The target is a DUF6894 family protein from Rhizobium, possibly a single domain of it.

Target sequence: MPKFYLHIVYADRIVPDLEGISFTDLEEAKQEARDSLPDLVAQALLSRRPDIPLAINICNANGDAVASVATDAAIPQLSPAAPPASGGGPGNGR

Starting nanobody, numbered sequentially: QVQLVESGGGSVQAGGSLRLSCAASGYTSSIQVMAWFRQAPGKGDERVAVINIVNGYTNYADSVKGRFTISQDNAKNTVYLQMNSLKPEDTALYYCASMSVLGGNYGYSNWGQGTQVTVSS

Predicted complex (target, then binder):
């Protein structure tokens, strides 16, 4: 199973995934990134100085960037053009 | 391992436009983010525009929103800064930087030398 590295990208820094995760394929790595972003945003919003991640960038073992999941794509409620979805909870599995 | 070279700076009157270029070379497939910074006389560095070069998403400082546009041409490994409606306070040394995950540095680890922009009233 190929190993991918899911790095959290901010405007001023990357929080690296130093271990990596084995997935069946890149699409499963992308789905894990989509599933992780709501929790990261929720934690950021609860902090005293919220710093919202821009994306998770997915690298292969060579360090090549092969995909990216934007925070706005994973949480459509954050898009400024879209009305809030009714009944939408935070992304932490409520 | 990544080298960045800026071009396109110069002098312009207020209300004018300029387009800056930042050409990347070396191990460009590892680049995650590119950004434009500026340093005005007597001020610290300001990050004015950011692009995630993997997904194309952009972010801007409030001071330049609606006037500046960052864009990319991946075939040339180049990012651009289109600067419109320039003001005297935009006078600064403009330089590009990149973030990658190589070498254990997870901030802006590669920097260009900069190109001067001067806006006269």
């Amino acid at each position: 199973m190929p190993k991918f590295y899911l790095h959290i990208v901010y405007a001023d820094r990357i929080v690296p995934d130093l271990e990596g995760i084995s997935f069946t394929d890149l699409e499963e790595a992308k789905q894990e990134a989509r599933d992780s972003l709501p929790d990261l945003v929720a934690q950021a919003l609860l902090s005293r100085r919220p710093d919202i991640p821009l994306a998770i960038n997915i690298c292969n073992a060579n360090g090549d960037a092969v995909a990216s999941v934007a925070t706005d794509a994973a949480i459509p409620q954050l898009s400024p053009a879209a009305p809030p979805a009714s009944g939408g909870g935070p992304g932490n599995g409520r | 391992q990544v080298q960045l070279v800026e071009s396109g700076g110069g002098s312009v009157q207020a209300g004018g436009s300029l387009r800056l270029s930042c050409a990347a070379s070396g191990y460009t497939s590892s680049i995650q983010v590119m950004a434009w910074f500026r340093q005005a006389p007597g001020k610290g560095d300001e990050r004015v525009a950011v692009i995630n070069i993997v997904n194309g998403y952009t972010n801007y400082a409030d001071s330049v929103k609606g006037r500046f546009t960052i864009s990319q041409d991946n075939a040339k490994n180049t990012v651009y800064l289109q600067m419109n409606s320039l003001k005297p306070e935009d006078t600064a040394l403009y330089y590009c930087a990149s973030m990658s995950v190589l070498g254990g540095n997870y901030g802006y680890s590669n920097w260009g030398q900069g190109t001067q922009v001067t806006v006269s009233s």

All structures and outcomes here are computed predictions about the interface, not measurements.

## Mutant 1

Binder S100, in CDR3, only grazes target I14. How does S100->T compare with the starting design in affinity?

Result: Predicted affinity is higher, making this the current lead. T100 also only grazes I14, so contacts do not explain the gain; its branched side chain may steady the loop.

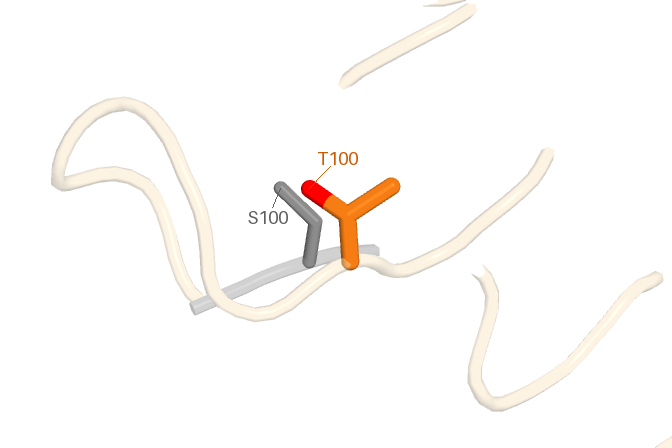
S100->T, with the old side chain gray and the new orange; target residues, blue in close-ups, are too distant to appear here. Each close-up shows one of several predicted models, with close polar atoms joined by dashes; only those that persist from model to model count as bonds in the text.

## Mutant 2

Binder N55, in CDR2, hydrogen-bonds to target S68 and rests against it. Does N55->G make the association less stable?

Result: Yes, it is predicted to be less stable. Glycine hardly reaches S68, and the missing hydrogen bond is a likely cost.

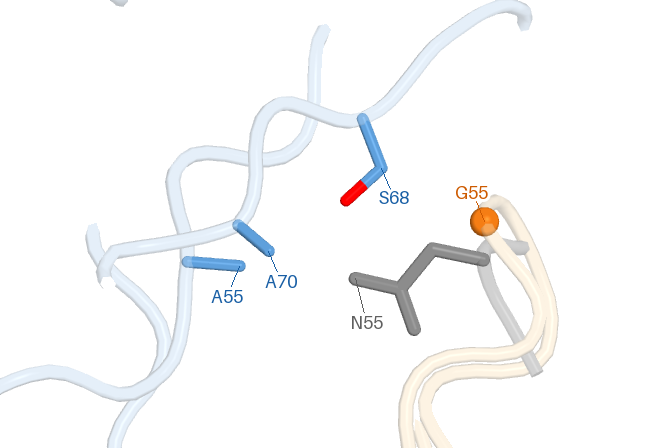
N55->G beside target A55, S68 and A70.

## Mutant 3

Binder Y27, in CDR1, hydrogen-bonds to the backbone of target N62. Does Y27->R improve binding?

Result: Yes, in the prediction, and this becomes the current lead. R27 makes no lasting target contact. Its positive charge might favor the nearby acidic target D64, but that is conjecture.

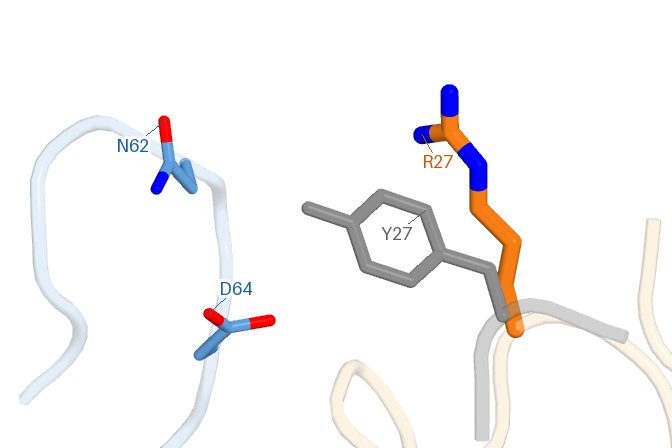
Y27->R beside target N62 and D64.

## Mutant 4

With R27 in place, binder N55 still hydrogen-bonds and packs with target S68. How does N55->G affect affinity now?

Result: Predicted affinity is again lower. G55 scarcely meets S68, and the altered CDR1 does not appear to compensate.

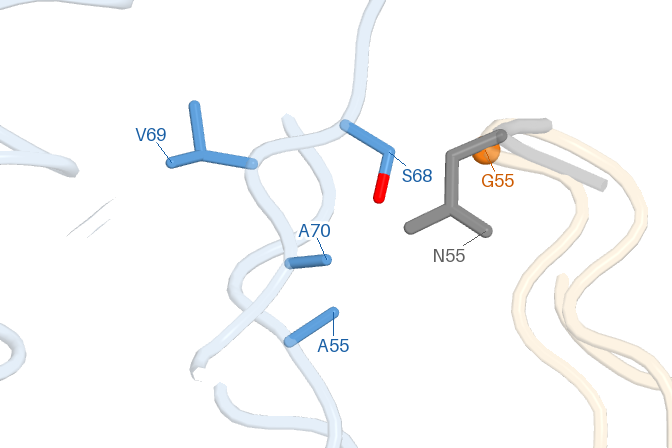
N55->G beside target A55, S68, V69 and A70.

## Mutant 5

Binder Q32, in CDR1, lies against target I14 and hydrogen-bonds to target N57. Does Q32->L destabilize the association?

Result: No, predicted stability is about the same, and the current lead stays. Leucine contacts target I14, N57 and A65, while binder V54 loses target N57 and A65. The new nonpolar packing may just offset these losses and the missing hydrogen bond.

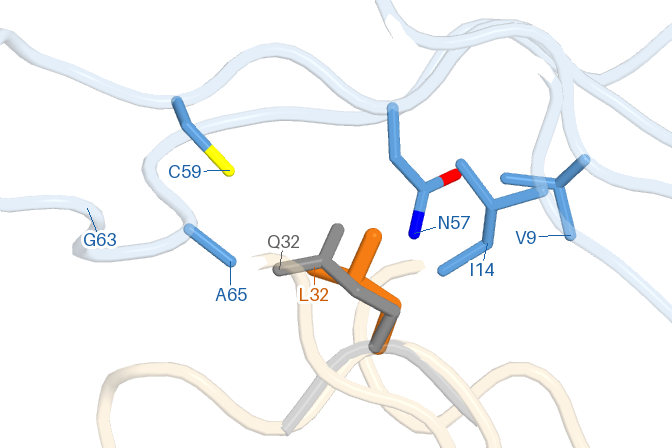
Q32->L among target V9, I14, N57, C59, G63 and A65.

## Mutant 6

Binder V101, in CDR3, sits against target H7, I14 and G63. Does V101->H improve binding?

Result: No, predicted binding is far worse. Histidine keeps H7 and G63 and reaches C59 but loses I14, while binder V54 loses target A65. A larger, polar ring probably fits this spot less well than compact valine.

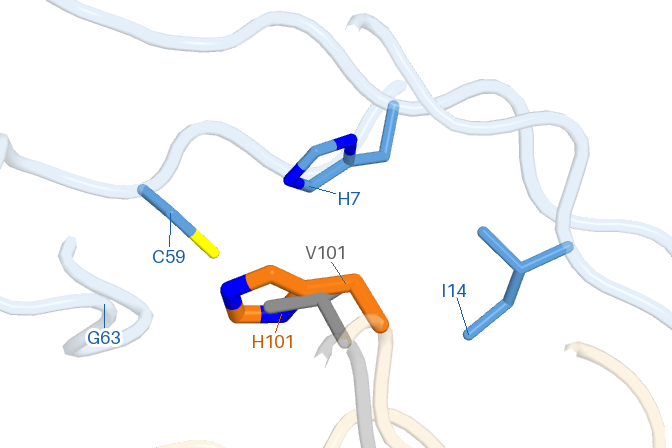
V101->H among target H7, I14, C59 and G63.

## Mutant 7

Binder Q32 contacts target I14 and N57, binder N55 bonds to target S68, and binder Y57, in CDR2, rests on target A70. How does affinity compare with Q32->L, N55->G and Y57->N together?

Result: Predicted affinity is higher, and all three enter the current lead. L32 packs against target I14 and N57, G55 grazes S68, and binder N57 hydrogen-bonds to the backbone of target L54. Framework-adjacent binder V50, in CDR2, gains contact with target A11. Neither of the first two substitutions helped alone, suggesting that Y57->N or the combination matters.

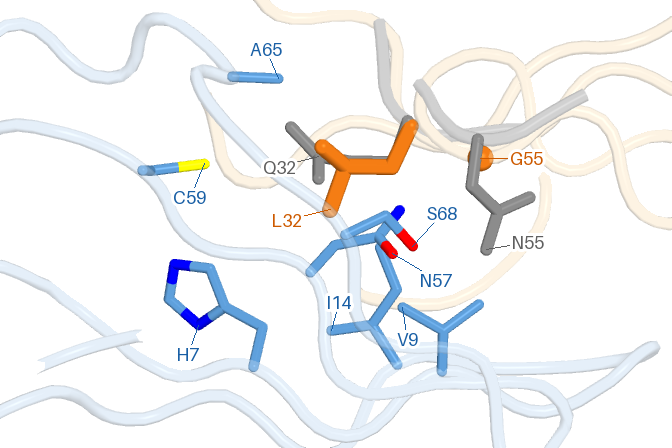
Q32->L and N55->G among target H7, V9, I14, N57, C59, A65 and S68.

## Mutant 8

Binder S29, in CDR1, hydrogen-bonds to target D64 and pairs backbones with A65. Binder N57 bonds to target L54. Binder Y106, in CDR3, pairs backbones with target I14 and covers I14 and P16. Do S29->W, N57->W and Y106->K together destabilize the association?

Result: Yes, greatly, by prediction. No reliable binding arrangement emerges. Bulky rings may crowd the small polar sites, and lysine lacks tyrosine's flat face, but the individual effects cannot be separated.

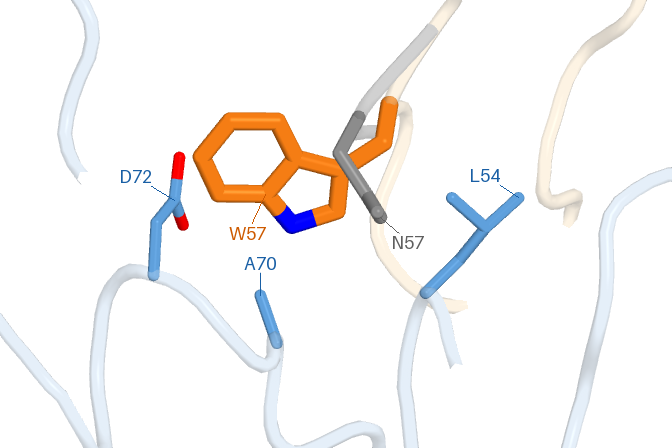
N57->W beside target L54, A70 and D72.

## Mutant 9

Binder N57 hydrogen-bonds to the backbone of target L54. Does the reversion N57->Y improve binding?

Result: No, predicted binding is far worse. Tyrosine leans on L54 without the hydrogen bond. Binder L32 gains target A65, but V50 loses target A11 and V54 loses target N57. This isolates asparagine as important alongside L32 and G55, probably because its small amide can bond to the backbone.

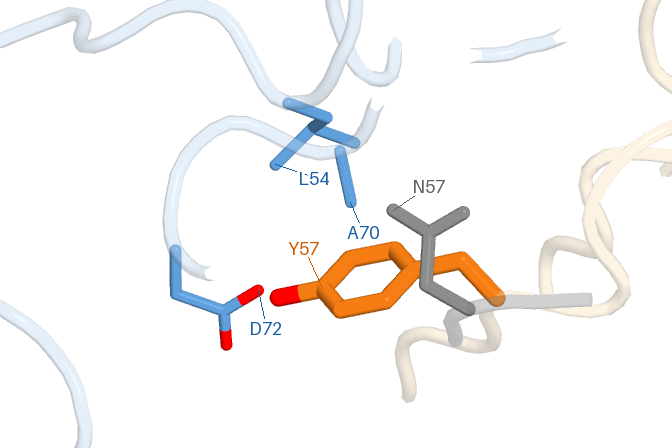
N57->Y beside target L54, A70 and D72.

## Mutant 10

Binder N52, in CDR2, hydrogen-bonds to target N57 and S68. How does affinity compare after N52->R?

Result: Predicted affinity is far lower, with no dependable placement on the target. Arginine is probably too long for a site where a short amide bridges neighboring strands.

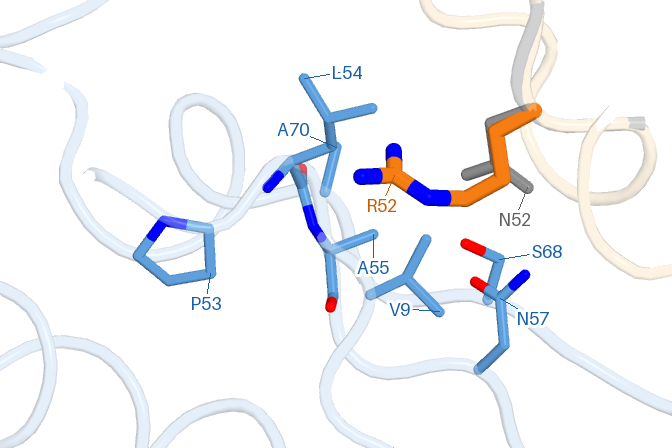
N52->R, overlaid on the earlier design's pose, among target V9, P53, L54, A55, N57, S68 and A70.

## Mutant 11

Binder L32 nestles against target I14 and N57. Does L32->V make the association less stable?

Result: Yes, much less stable in the prediction. Valine keeps only I14, and binder S29 loses its packing with target D64 and backbone bond to A65. The shorter side chain seems unable to span the site, which may unsettle CDR1.

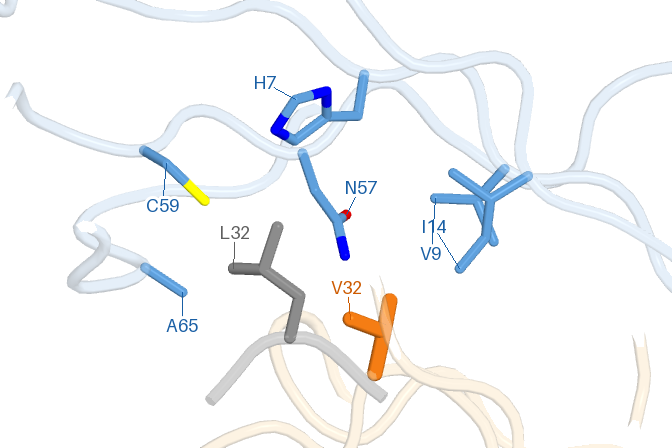
L32->V among target H7, V9, I14, N57, C59 and A65.

## Mutant 12

Binder N52 links target N57 and S68 through hydrogen bonds. Does N52->H improve binding?

Result: No, predicted binding is far worse. Histidine loses these bonds and touches target V9 instead. Binder L32 gains target A65, but R47, V50 and V54 lose target D12, A11 and N57, respectively. Like arginine, the ring apparently cannot reproduce asparagine's fit.

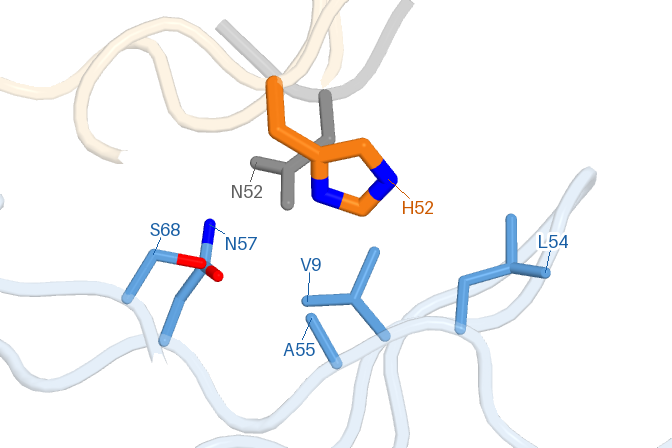
N52->H among target V9, L54, A55, N57 and S68.

## Mutant 13

Binder G55 grazes target S68. In CDR3, M99 lies along target D12, R13 and I14, while G107 skims D12 and R13. How does affinity compare with G55->K, M99->V and G107->D together?

Result: Predicted affinity is far lower, and no trustworthy pose is found. Replacing glycines could strain the loops, and valine lacks methionine's reach, but no single substitution can be blamed.

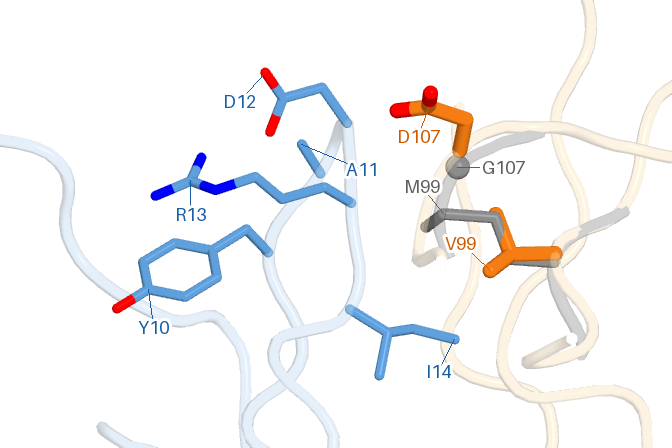
M99->V and G107->D, overlaid on the earlier design's pose, beside target Y10, A11, D12, R13 and I14.

## Mutant 14

Binder G55 makes only glancing contact with target S68. Does G55->S destabilize the association?

Result: Yes, predicted stability falls sharply. Serine adds no real contact with S68, while binder V50 loses target A11 and V54 loses target N57 and A65. The turn may need a backbone shape that glycine and asparagine adopt more readily than serine.

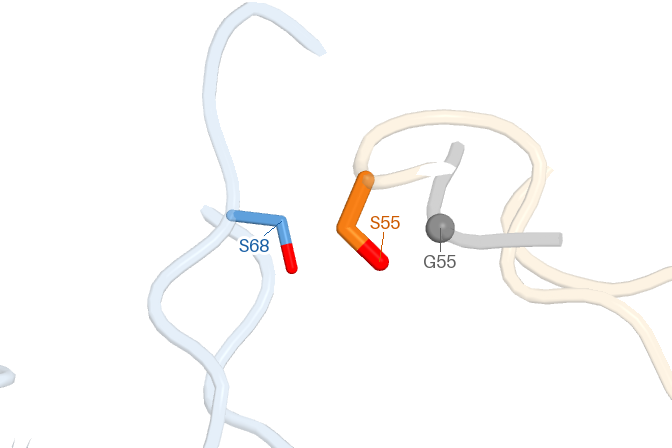
G55->S beside target S68.

## Mutant 15

Binder T100 just brushes target I14. Does T100->Y improve binding?

Result: No, predicted binding is worse. Tyrosine also just brushes I14, so contacts offer no explanation. Threonine may support the loop better than either serine or a large ring.

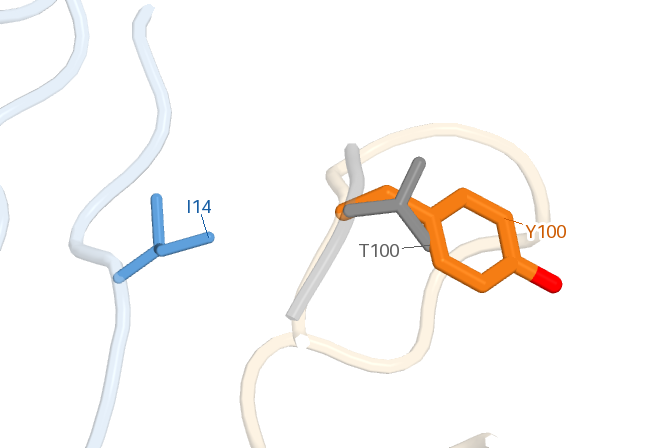
T100->Y beside target I14.

## Mutant 16

Binder L32 contacts target I14 and N57, and its neighbor V33 grazes target V9. Binder Y108, in CDR3, rests on target A11 and D12 and hydrogen-bonds to the A11 backbone. How does affinity compare with L32->W, V33->M and Y108->I together?

Result: Predicted affinity is far lower, with no credible pose. Larger side chains may crowd CDR1, and isoleucine's side chain cannot hydrogen-bond, though their separate effects are unknown.

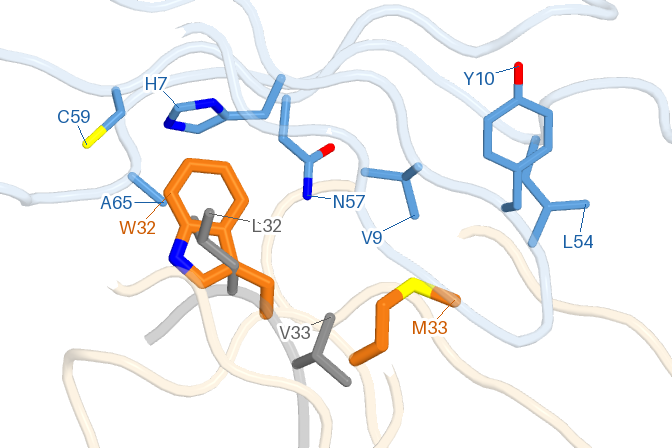
L32->W and V33->M among target H7, V9, Y10, L54, N57, C59 and A65.

## Mutant 17

Binder L32 spans target I14 and N57. Does L32->P make the association less stable?

Result: Yes, it is predicted to be much less stable. Proline retains only I14 and the binder shifts. Binder N59 gains target L54, but S29 loses its hold on target D64 and A65. Like valine, proline is probably too short, and its rigidity may distort CDR1.

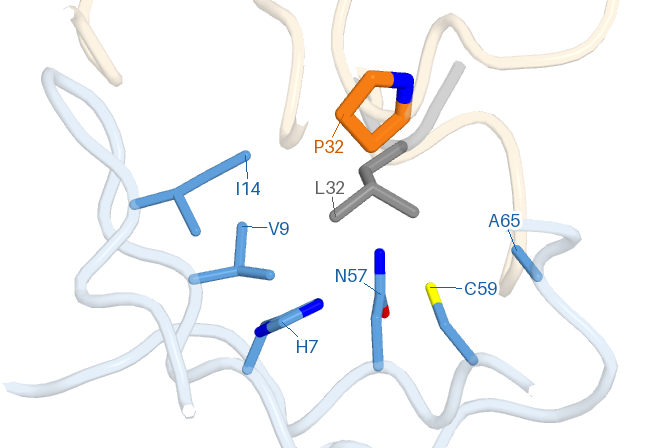
L32->P among target H7, V9, I14, N57, C59 and A65.

## What the predictions favor

The best design is mutant 7, carrying Y27->R, Q32->L, N55->G, Y57->N and S100->T. Its interface is confidently modelled, and its predicted binding is far better than the starting design's.

Final sequence: QVQLVESGGGSVQAGGSLRLSCAASGRTSSILVMAWFRQAPGKGDERVAVINIVGGNTNYADSVKGRFTISQDNAKNTVYLQMNSLKPEDTALYYCASMTVLGGNYGYSNWGQGTQVTVSS

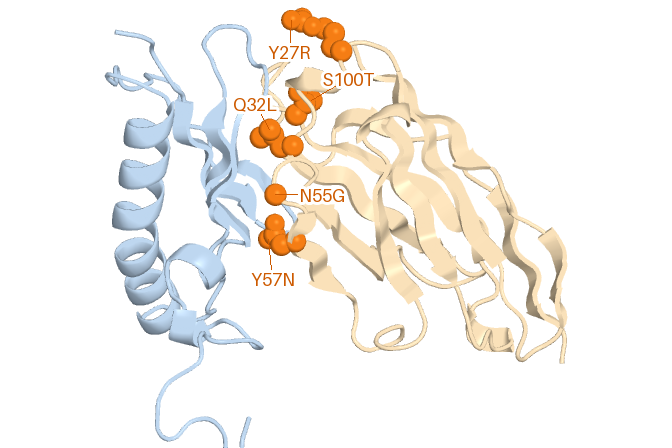
The final complex, with the target pale blue, the binder pale orange and side chains that differ from the start as orange spheres.

The predictions favor nonpolar packing around target I14, with leucine's reach at binder 32 (glutamine does comparably where tested) and compact valine at 101. In CDR2 they favor short amides: N52 bonding to target N57 and S68, and binder N57 bonding to the L54 backbone. Glycine at 55 works in that combination, although asparagine does better beside Y57. T100 and R27 are favored without any clear contact to explain it.

The modelled interface also rests on binder S29 at target D64 and A65, V54 along A65, A67 and S68, and M99, Y106 and Y108 along the stretch from A11 to P16, with R47 and V50 at A11. None of these was varied alone.

The predictions disfavor larger side chains at binder 52, tyrosine at 57 or 100, histidine at 101, serine at 55, and valine or proline at 32.